Mutations in a nanobody directed at a Bacteroidota transposase

Target sequence, possibly a single domain of the transposase: MSLQKQGISLNKLRRYQLILELYHRHKTEDIADAVVLRKYIYPVYPISRTTLWTILTTPVNKELRELETQINQQQQLFS

Starting nanobody (VHH): EVQLVESGGGQVETGGSLRLSCQASGSIDDLNIIAWFRQRPGKEREFVATILTGIDLLTYGSSVKGRFTISRDNAKSTVYLQMNSLKPEDTAVYYCYAAEGIRYSWGQGTQVTVSS

Modelled complex:
């Protein structure tokens, strides 16, 4: 993966973490995901319901660790 | 499913300090969000502080910012809330919260009482 693609992927995963924080800050057992999205997420991050579902089902920490491993291995090769 | 147990609550005078602990039953390395919430008497449960573990970003509710500090120790699978300059309005049951994607867990809560 190129350095440009690693930077894009890292920024996407960091954005997902911020959206997850907003979701979990406001989600209670009594509030539907559509309400959380409309009232609390969309005004800050104008994403679709499909995108929210993608974020909720993405293994973000696993993907971050894999990306960080790739970056560290590249840095060791050029050190 | 991670199980969470809070401790460290109690009574303290206005201006005092307490440190809450939240012990997780397993590793906290893969959790996206680790957080503290509280429920004040007669109020809805409210956000206090979070850690976004992937980027180590800390976020605080406006009423506690500058006074409370969230932290973690991954080796001990433990999350902390250092509460300084406590006020009577901080009296609440404090809950630990953890989530990985759509899955989440709540602790049973620990009572903090701040006397005037």
């Amino acid at each position: 993966m190129s350095l440009q693609k690693q930077g894009i992927s890292l920024n996407k995963l960091r954005r997902y973490q911020l959206i997850l924080e907003l979701y979990h800050r406001h989600k209670t057992e009594d509030i539907a995901d559509a309400v959380v999205l409309r009232k609390y997420i969309y005004p800050v991050y104008p994403i679709s319901r499909t995108t929210l579902w993608t974020i909720l089902t993405t293994p973000v920490n696993k993907e971050l660790r894999e990306l960080e491993t790739q970056i560290n291995q590249q840095q060791q090769l050029f050190s | 499913e991670v199980q969470l147990v809070e401790s460290g609550g109690g009574q303290v005078e206005t201006g005092g300090s307490l440190r809450l602990s939240c012990q997780a039953s397993g590793s906290i390395d893969d959790l996206n969000i680790i957080a503290w919430f509280r429920q004040r008497p007669g109020k809805e449960r409210e956000f206090v502080a979070t850690i976004l573990t992937g980027i180590d970003l800390l976020t605080y509710g406006s009423s506690v910012k500058g006074r409370f500090t969230i932290s973690r120790d991954n080796a001990k699978s433990t999350v902390y809330l250092q509460m300084n300059s406590l006020k009577p309005e901080d009296t609440a049951v404090y809950y630990c919260y953890a989530a990985e994607g759509i899955r989440y867990s709540w602790g049973q809560g620990t009572q903090v009482t701040v006397s005037s």

Residues are numbered sequentially along each chain, not by an antibody scheme. All structures and binding outcomes below were computed, and none was measured.

The site was largely helical. One stretch of the target, from Arg14 to Thr28, mixed charged, polar and aliphatic side chains. Another ran from Trp53 to Arg65, with a short loop at Thr58 and Pro59. In the starting complex, the binder's CDR1 met target Asn61 and Arg65 and reached across to Leu20, Glu21 and His24. CDR2 lay along target Arg14 to Glu21, CDR3 touched His24, Trp53 and Leu56, and framework phenylalanines rested on Arg25. Each variant was made from, and compared with, the best design so far, called the template. Mutations always refer to the binder.

1. Thr50 to Ile, in CDR2, was predicted to make no real difference. The threonine had hydrogen-bonded to target Glu21, whereas isoleucine packed against Glu21 and Arg25, and binder Ile55 lost touch with target Arg14. Long charged side chains have hydrocarbon stems, and packing on these may have offset the lost bond. The template was unchanged.

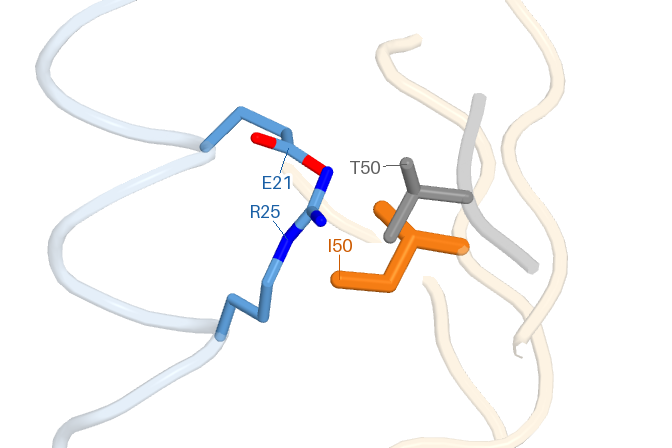
Thr50 to Ile beside target Glu21 and Arg25, with the old side chain in gray, the new in orange and target residues in blue. Dashes in these pictures mark polar contacts in a single prediction; some don't hold up in repeat predictions, and the text doesn't count them.

2. Leu52 to Trp in CDR2, together with Ile102 to Phe in CDR3, rendered the binder less potent in the prediction. Leu52 had fitted against target Gln17, Leu18 and Glu21. Ile102 had lain on target Trp53 and Leu56, with a main-chain hydrogen bond to the latter. The variant could not be placed reliably. Crowding by a larger ring was plausible, but neither mutation could be singled out, and both were dropped.

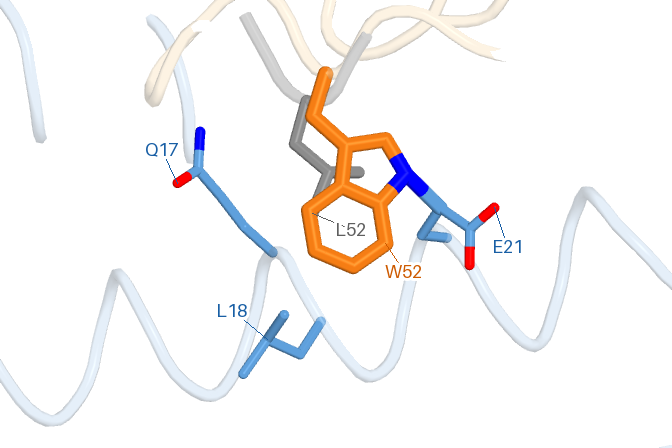
Leu52 to Trp, with target Gln17, Leu18 and Glu21.

3. The variant combining Asp29 to Leu and Ile33 to Tyr, both in CDR1, was predicted to bind more strongly than the template. Leu29 kept a backbone hydrogen bond to target Asn61 and added one to Arg65. Ile33 had covered target Leu20, Glu21 and His24, while the tyrosine lay across Glu21, His24 and Arg25. Binder Tyr97 gained target Thr28, although Thr50 lost its bond to Glu21 and Leu52 left Gln17 and Leu18. A broad ring with a polar tip may suit this charged helix face, but the credit could not be divided. The double mutant became the template.

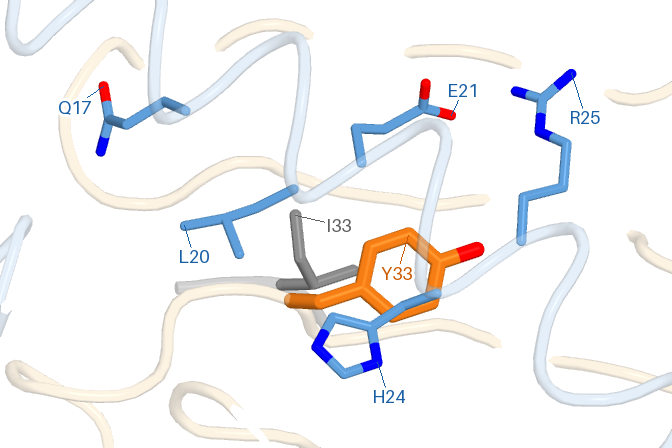
Ile33 to Tyr, with target Gln17, Leu20, Glu21, His24 and Arg25.

4. For Asn32 to Asp, in CDR1, the computed call was no difference. Aspartate, similar in shape, still packed on target Leu20 and also hydrogen-bonded to the backbone of Val60 and Asn61. Binder Leu29 gained packing on target Arg65, but Tyr33 lost Arg25 and Gly101 lost its bond to His24. Gains and losses apparently balanced, and asparagine stayed.

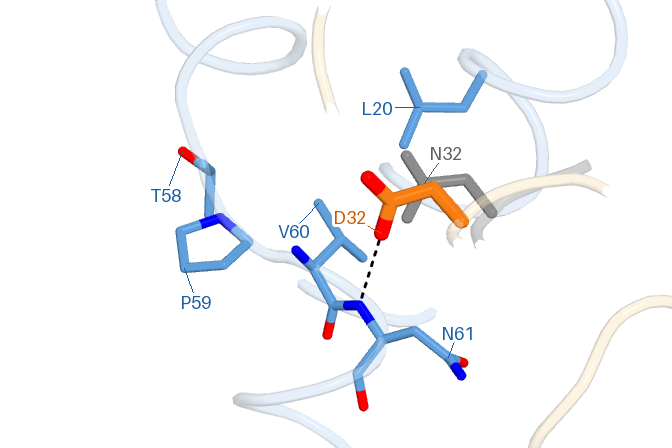
Asn32 to Asp, with target Leu20, Thr58, Pro59, Val60 and Asn61.

5. Asn32 to Leu with Tyr33 to His left the modelled potency about where it was. Leu32 gave up target Leu20 and only grazed Asn61, while the smaller histidine ring held Glu21 and His24 without reaching Arg25. Binder Leu29 lost its bond to target Asn61. New contacts may have compensated: binder Leu31 met target Lys62, Phe37 met Arg25, and the Thr53 backbone bonded to Gln17. Neither mutation was kept.

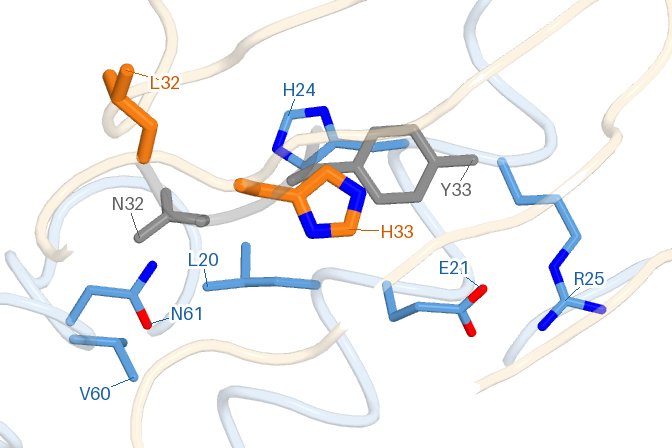
Tyr33 to His and Asn32 to Leu, with target Leu20, Glu21, His24, Arg25, Val60 and Asn61.

6. With Asp30 to Gln and Tyr33 to Thr, both in CDR1, the variant was expected to bind far less strongly than the template. No dependable arrangement of the complex emerged. Neutral glutamine could not reproduce the salt bridge from Asp30 to target Arg65, and threonine was probably too short to span Glu21, His24 and Arg25. Either change might have been responsible, and the template stood.

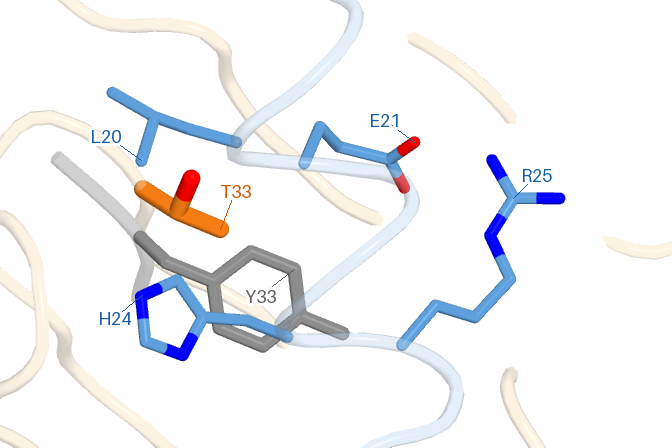
Tyr33 to Thr, with target Leu20, Glu21, His24 and Arg25.

7. Leu29 to Phe was called worse for predicted binding. The ring packed on target Arg65, but the residue's backbone no longer hydrogen-bonded to Asn61 or Arg65. Aromatic rings often pair well with arginine, yet accommodating this one may have drawn the CDR1 main chain away from the helix. Leucine was retained.

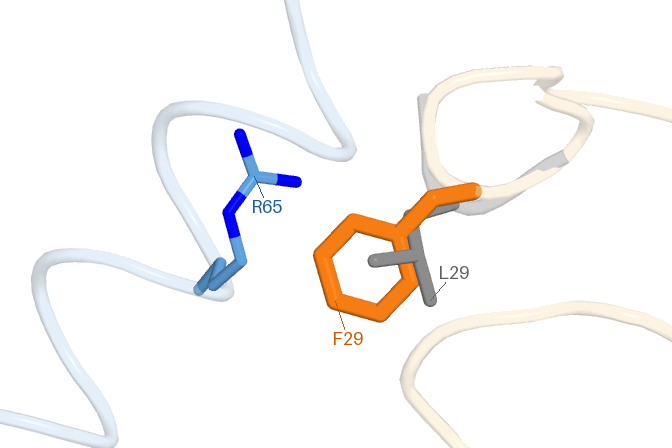
Leu29 to Phe, with target Arg65.

8. Tyr33 to Arg with Thr50 to Glu made the binder far less potent by prediction. Arg33 packed on target His24 and bonded to its backbone, but lacked the tyrosine's contacts with Glu21 and Arg25. Glu50 formed a salt bridge with target Arg25 in place of packing on Glu21. The whole binder shifted: Phe37 left target Thr28, Phe47 left Arg25, and Tyr97 lost its bond to His24, while Leu29 and Asn32 picked up Arg65 and His24 respectively. The new ion pair seemingly could not repay the disturbed fit, and the variant was discarded.

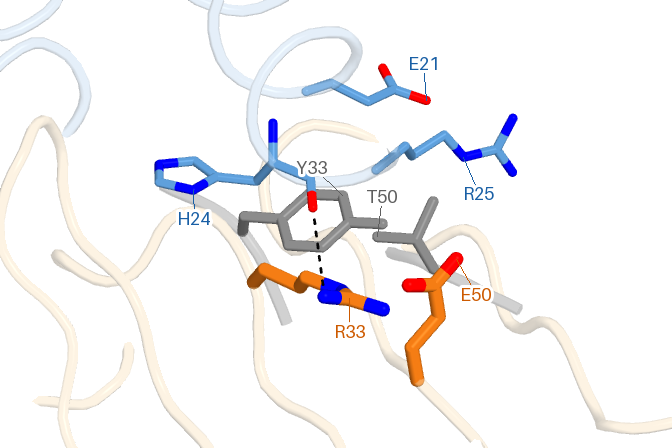
Tyr33 to Arg and Thr50 to Glu, with target Glu21, His24 and Arg25.

9. The Leu31 to Ile variant, in CDR1, bound less strongly than the template in the model. Both residues met target Asn61 through the same backbone hydrogen bond. The losses were elsewhere, as binder Tyr33 left target Arg25 and Tyr97 left Thr28. Leucine's shape may have helped to set the loop, a role that a chain branched nearer the backbone would fill less well. It was kept.

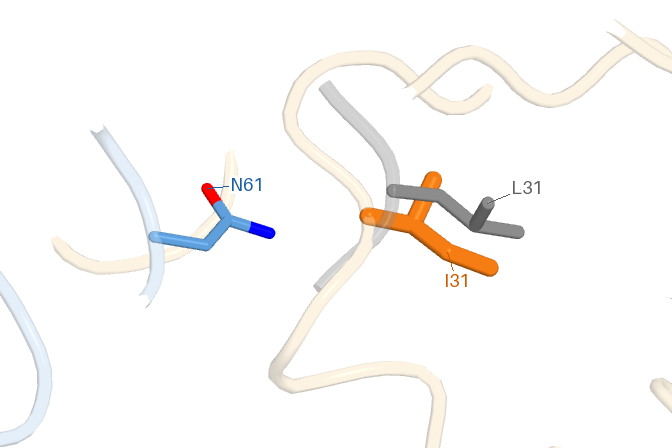
Leu31 to Ile, with target Asn61.

10. For Tyr33 to Glu combined with Ile102 to Thr, the predicted verdict was far worse. The model did not settle on a convincing complex. Glutamate would have replaced a ring with a negative charge near target Glu21, and threonine would have offered Trp53 less nonpolar surface. These possible costs could not be separated, and the template remained.

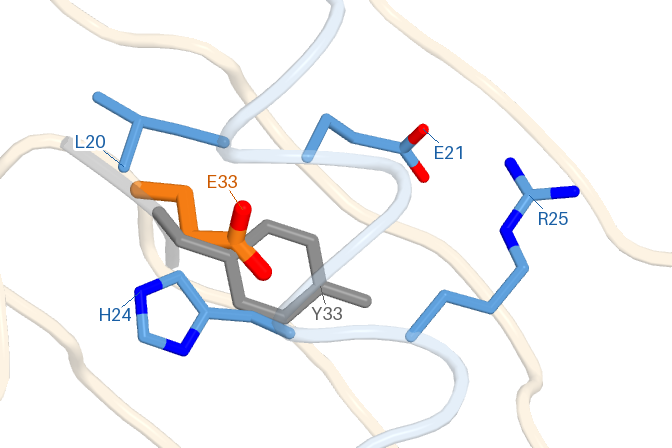
Tyr33 to Glu, with target Leu20, Glu21, His24 and Arg25.

11. Ile102 to His rendered the binder neither more nor less potent, as computed. Histidine kept the packing on target Trp53 and added both packing and a main-chain hydrogen bond at Leu56, while binder Thr50 lost Glu21. The position thus appeared to tolerate a small polar ring without profiting from it. Isoleucine stayed.

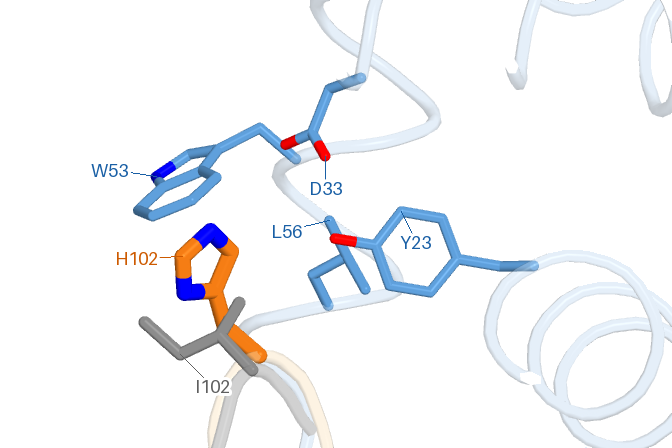
Ile102 to His, with target Tyr23, Asp33, Trp53 and Leu56.

12. The Gly101 to Leu variant, in CDR3, was predicted to bind far more strongly than the template. Glycine had offered a backbone hydrogen bond to target His24, whereas leucine packed on Thr58 and Pro59. Binder Asn32 now also packed on Pro59 and bonded to the Thr58 backbone. Leu29 gained packing on target Arg65 but lost its bond to Asn61, and Tyr33 left Arg25. The likely benefit was that leucine covered the nonpolar proline ring and helped both CDRs close on the target loop. This variant became the template.

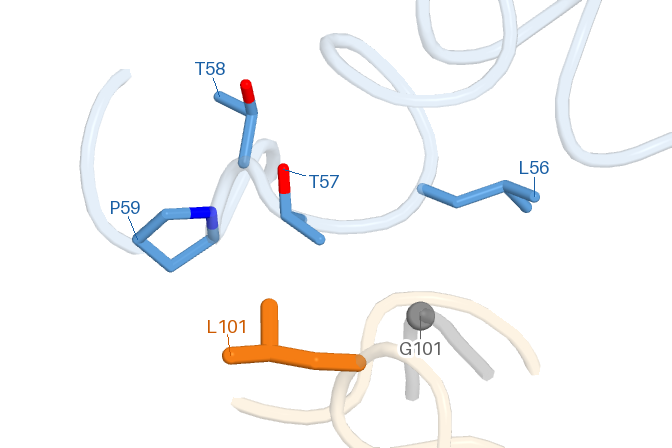
Gly101 to Leu, with target Leu56, Thr57, Thr58 and Pro59.

13. Thr53 to Val, in CDR2, drew a computed call of no difference. Replacing the hydroxyl with a methyl removed a hydrogen bond to target Asn61 and left only glancing contact with it and Gln17. Binder Leu52 also lost target Gln17. These interactions appeared to contribute little, and the template was unchanged.

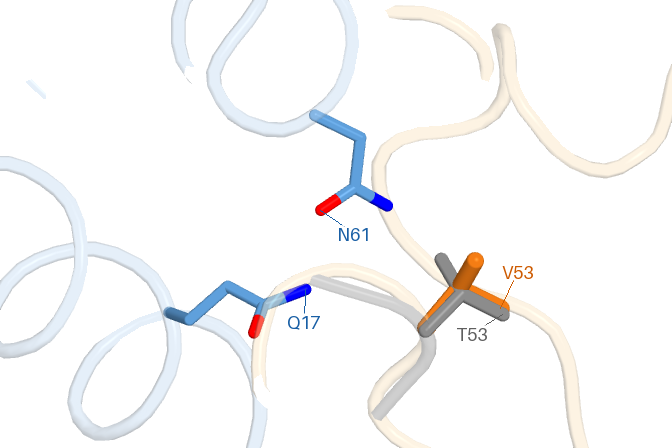
Thr53 to Val, with target Gln17 and Asn61.

14. Asn32 to Gly made the binder much less potent in the prediction. In this template the asparagine had packed on target Leu20, Pro59 and Val60 and hydrogen-bonded to the backbone of Thr58, Val60 and Asn61. Glycine merely brushed Asn61. Binder Ile102 lost target Thr57, though Leu29 regained its bond to Asn61. Aspartate and leucine had been tolerated earlier, so the penalty may have reflected the absence of any side chain, or a network that mattered more once Leu101 was present. Asparagine was retained.

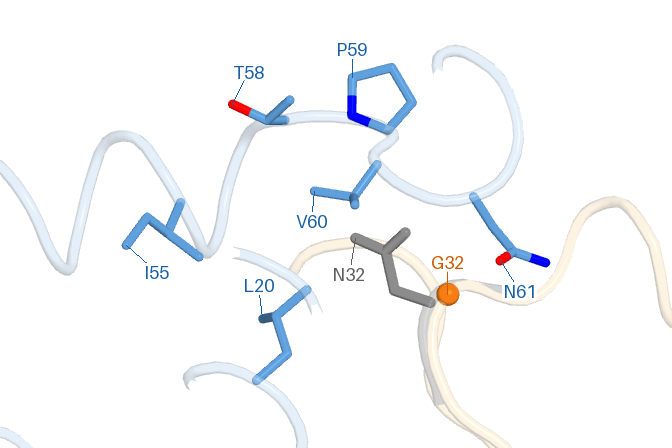
Asn32 to Gly, with target Leu20, Ile55, Thr58, Pro59, Val60 and Asn61.

15. The Leu31 to Ser variant was expected to bind far less strongly than the template. The backbone bond to target Asn61 again survived, but binder Gly54 lost its bond to target Gln17, Ile55 left Leu18, and Ile102 left Thr57. As with isoleucine, the effects were indirect, suggesting that leucine supported the binder's own loops. The mutation was dropped.

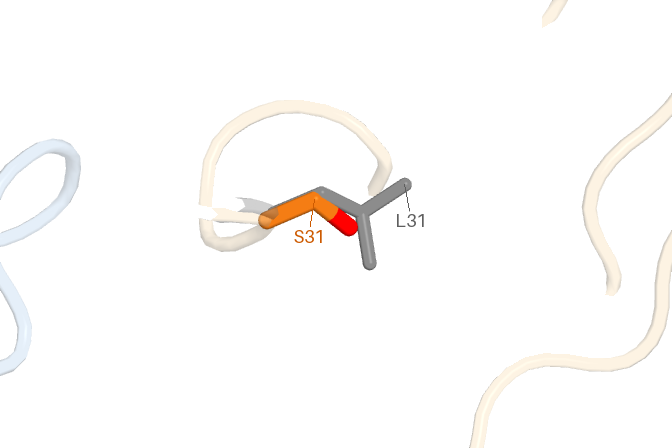
Leu31 to Ser, with no target residue near enough to be drawn.

16. Ile55 to Thr in CDR2, with Leu101 to Gly, was called far worse for modelled binding. Thr55 kept target Arg14 but lost the packing on Leu18 and the backbone bond to Gln17. Gly101 returned to target His24 and abandoned Thr58 and Pro59, as did binder Asn32, while Leu29 lost its packing on Arg65. Undoing the gain of variant 12 could have explained much of the decline, leaving the threonine's share unknown. The template stood.

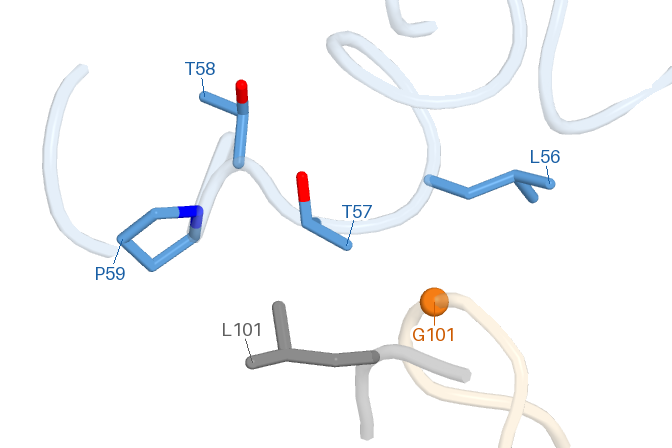
Leu101 to Gly, with target Leu56, Thr57, Thr58 and Pro59.

17. Tyr33 to Phe rendered the binder far less potent, as modelled. The ring still packed on target Glu21 and His24 and also reached Arg25. However, binder Asn32 lost its packing on target Pro59 and its bonds to the backbone of Thr58 and Val60. The hydroxyl had shown no hydrogen bond to the target, so local contacts did not explain the result. It may have helped to position CDR1, and tyrosine was kept.

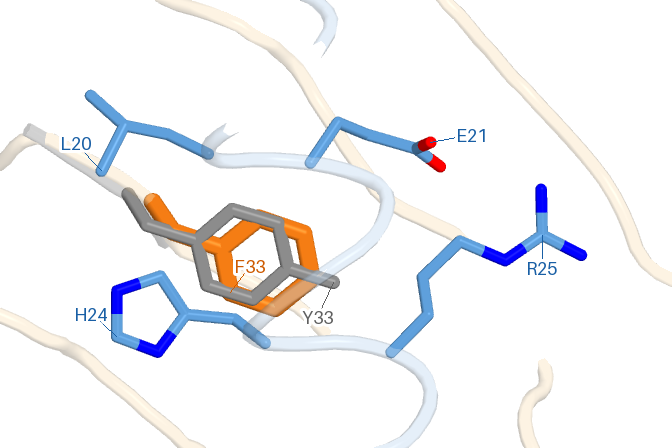
Tyr33 to Phe, with target Leu20, Glu21, His24 and Arg25.

The best design was variant 12, carrying Asp29 to Leu, Ile33 to Tyr and Gly101 to Leu. It was predicted to bind far better than the starting nanobody, and its interface was modelled with confidence.

Final sequence: EVQLVESGGGQVETGGSLRLSCQASGSILDLNYIAWFRQRPGKEREFVATILTGIDLLTYGSSVKGRFTISRDNAKSTVYLQMNSLKPEDTAVYYCYAAELIRYSWGQGTQVTVSS

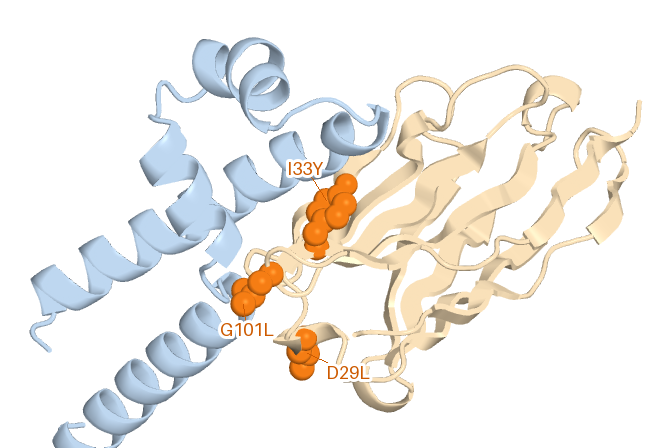
The whole final complex, with the target in pale blue, the binder in pale orange and the side chains that differ from the start as orange spheres.

The predictions favored a binder that engaged the target's Thr58 and Pro59 loop from both CDR1 and CDR3, with leucine at position 101 for nonpolar packing and asparagine at 32 for hydrogen bonds to the target backbone. They favored tyrosine at binder position 33, over target Glu21 and His24, although histidine was tolerated in an earlier double mutant. Leucine was preferred at 31, apparently for loop shape, and over phenylalanine at 29. The best design also kept Asp30 paired with target Arg65 and aliphatic side chains at 52 and 55 along the helix from Arg14 to Glu21, though none of these was tested alone. Binder positions 50, 53 and 102 each accepted a replacement without gain.

The predictions disfavored glycine at 32 or 101, isoleucine or serine at 31, and phenylalanine at 29 or 33. Double mutants with a short or charged residue at 33, or with large rings at 52 and 102, also fared poorly. A new salt bridge or extra packing was no assurance of better predicted binding when the neighboring contacts gave way.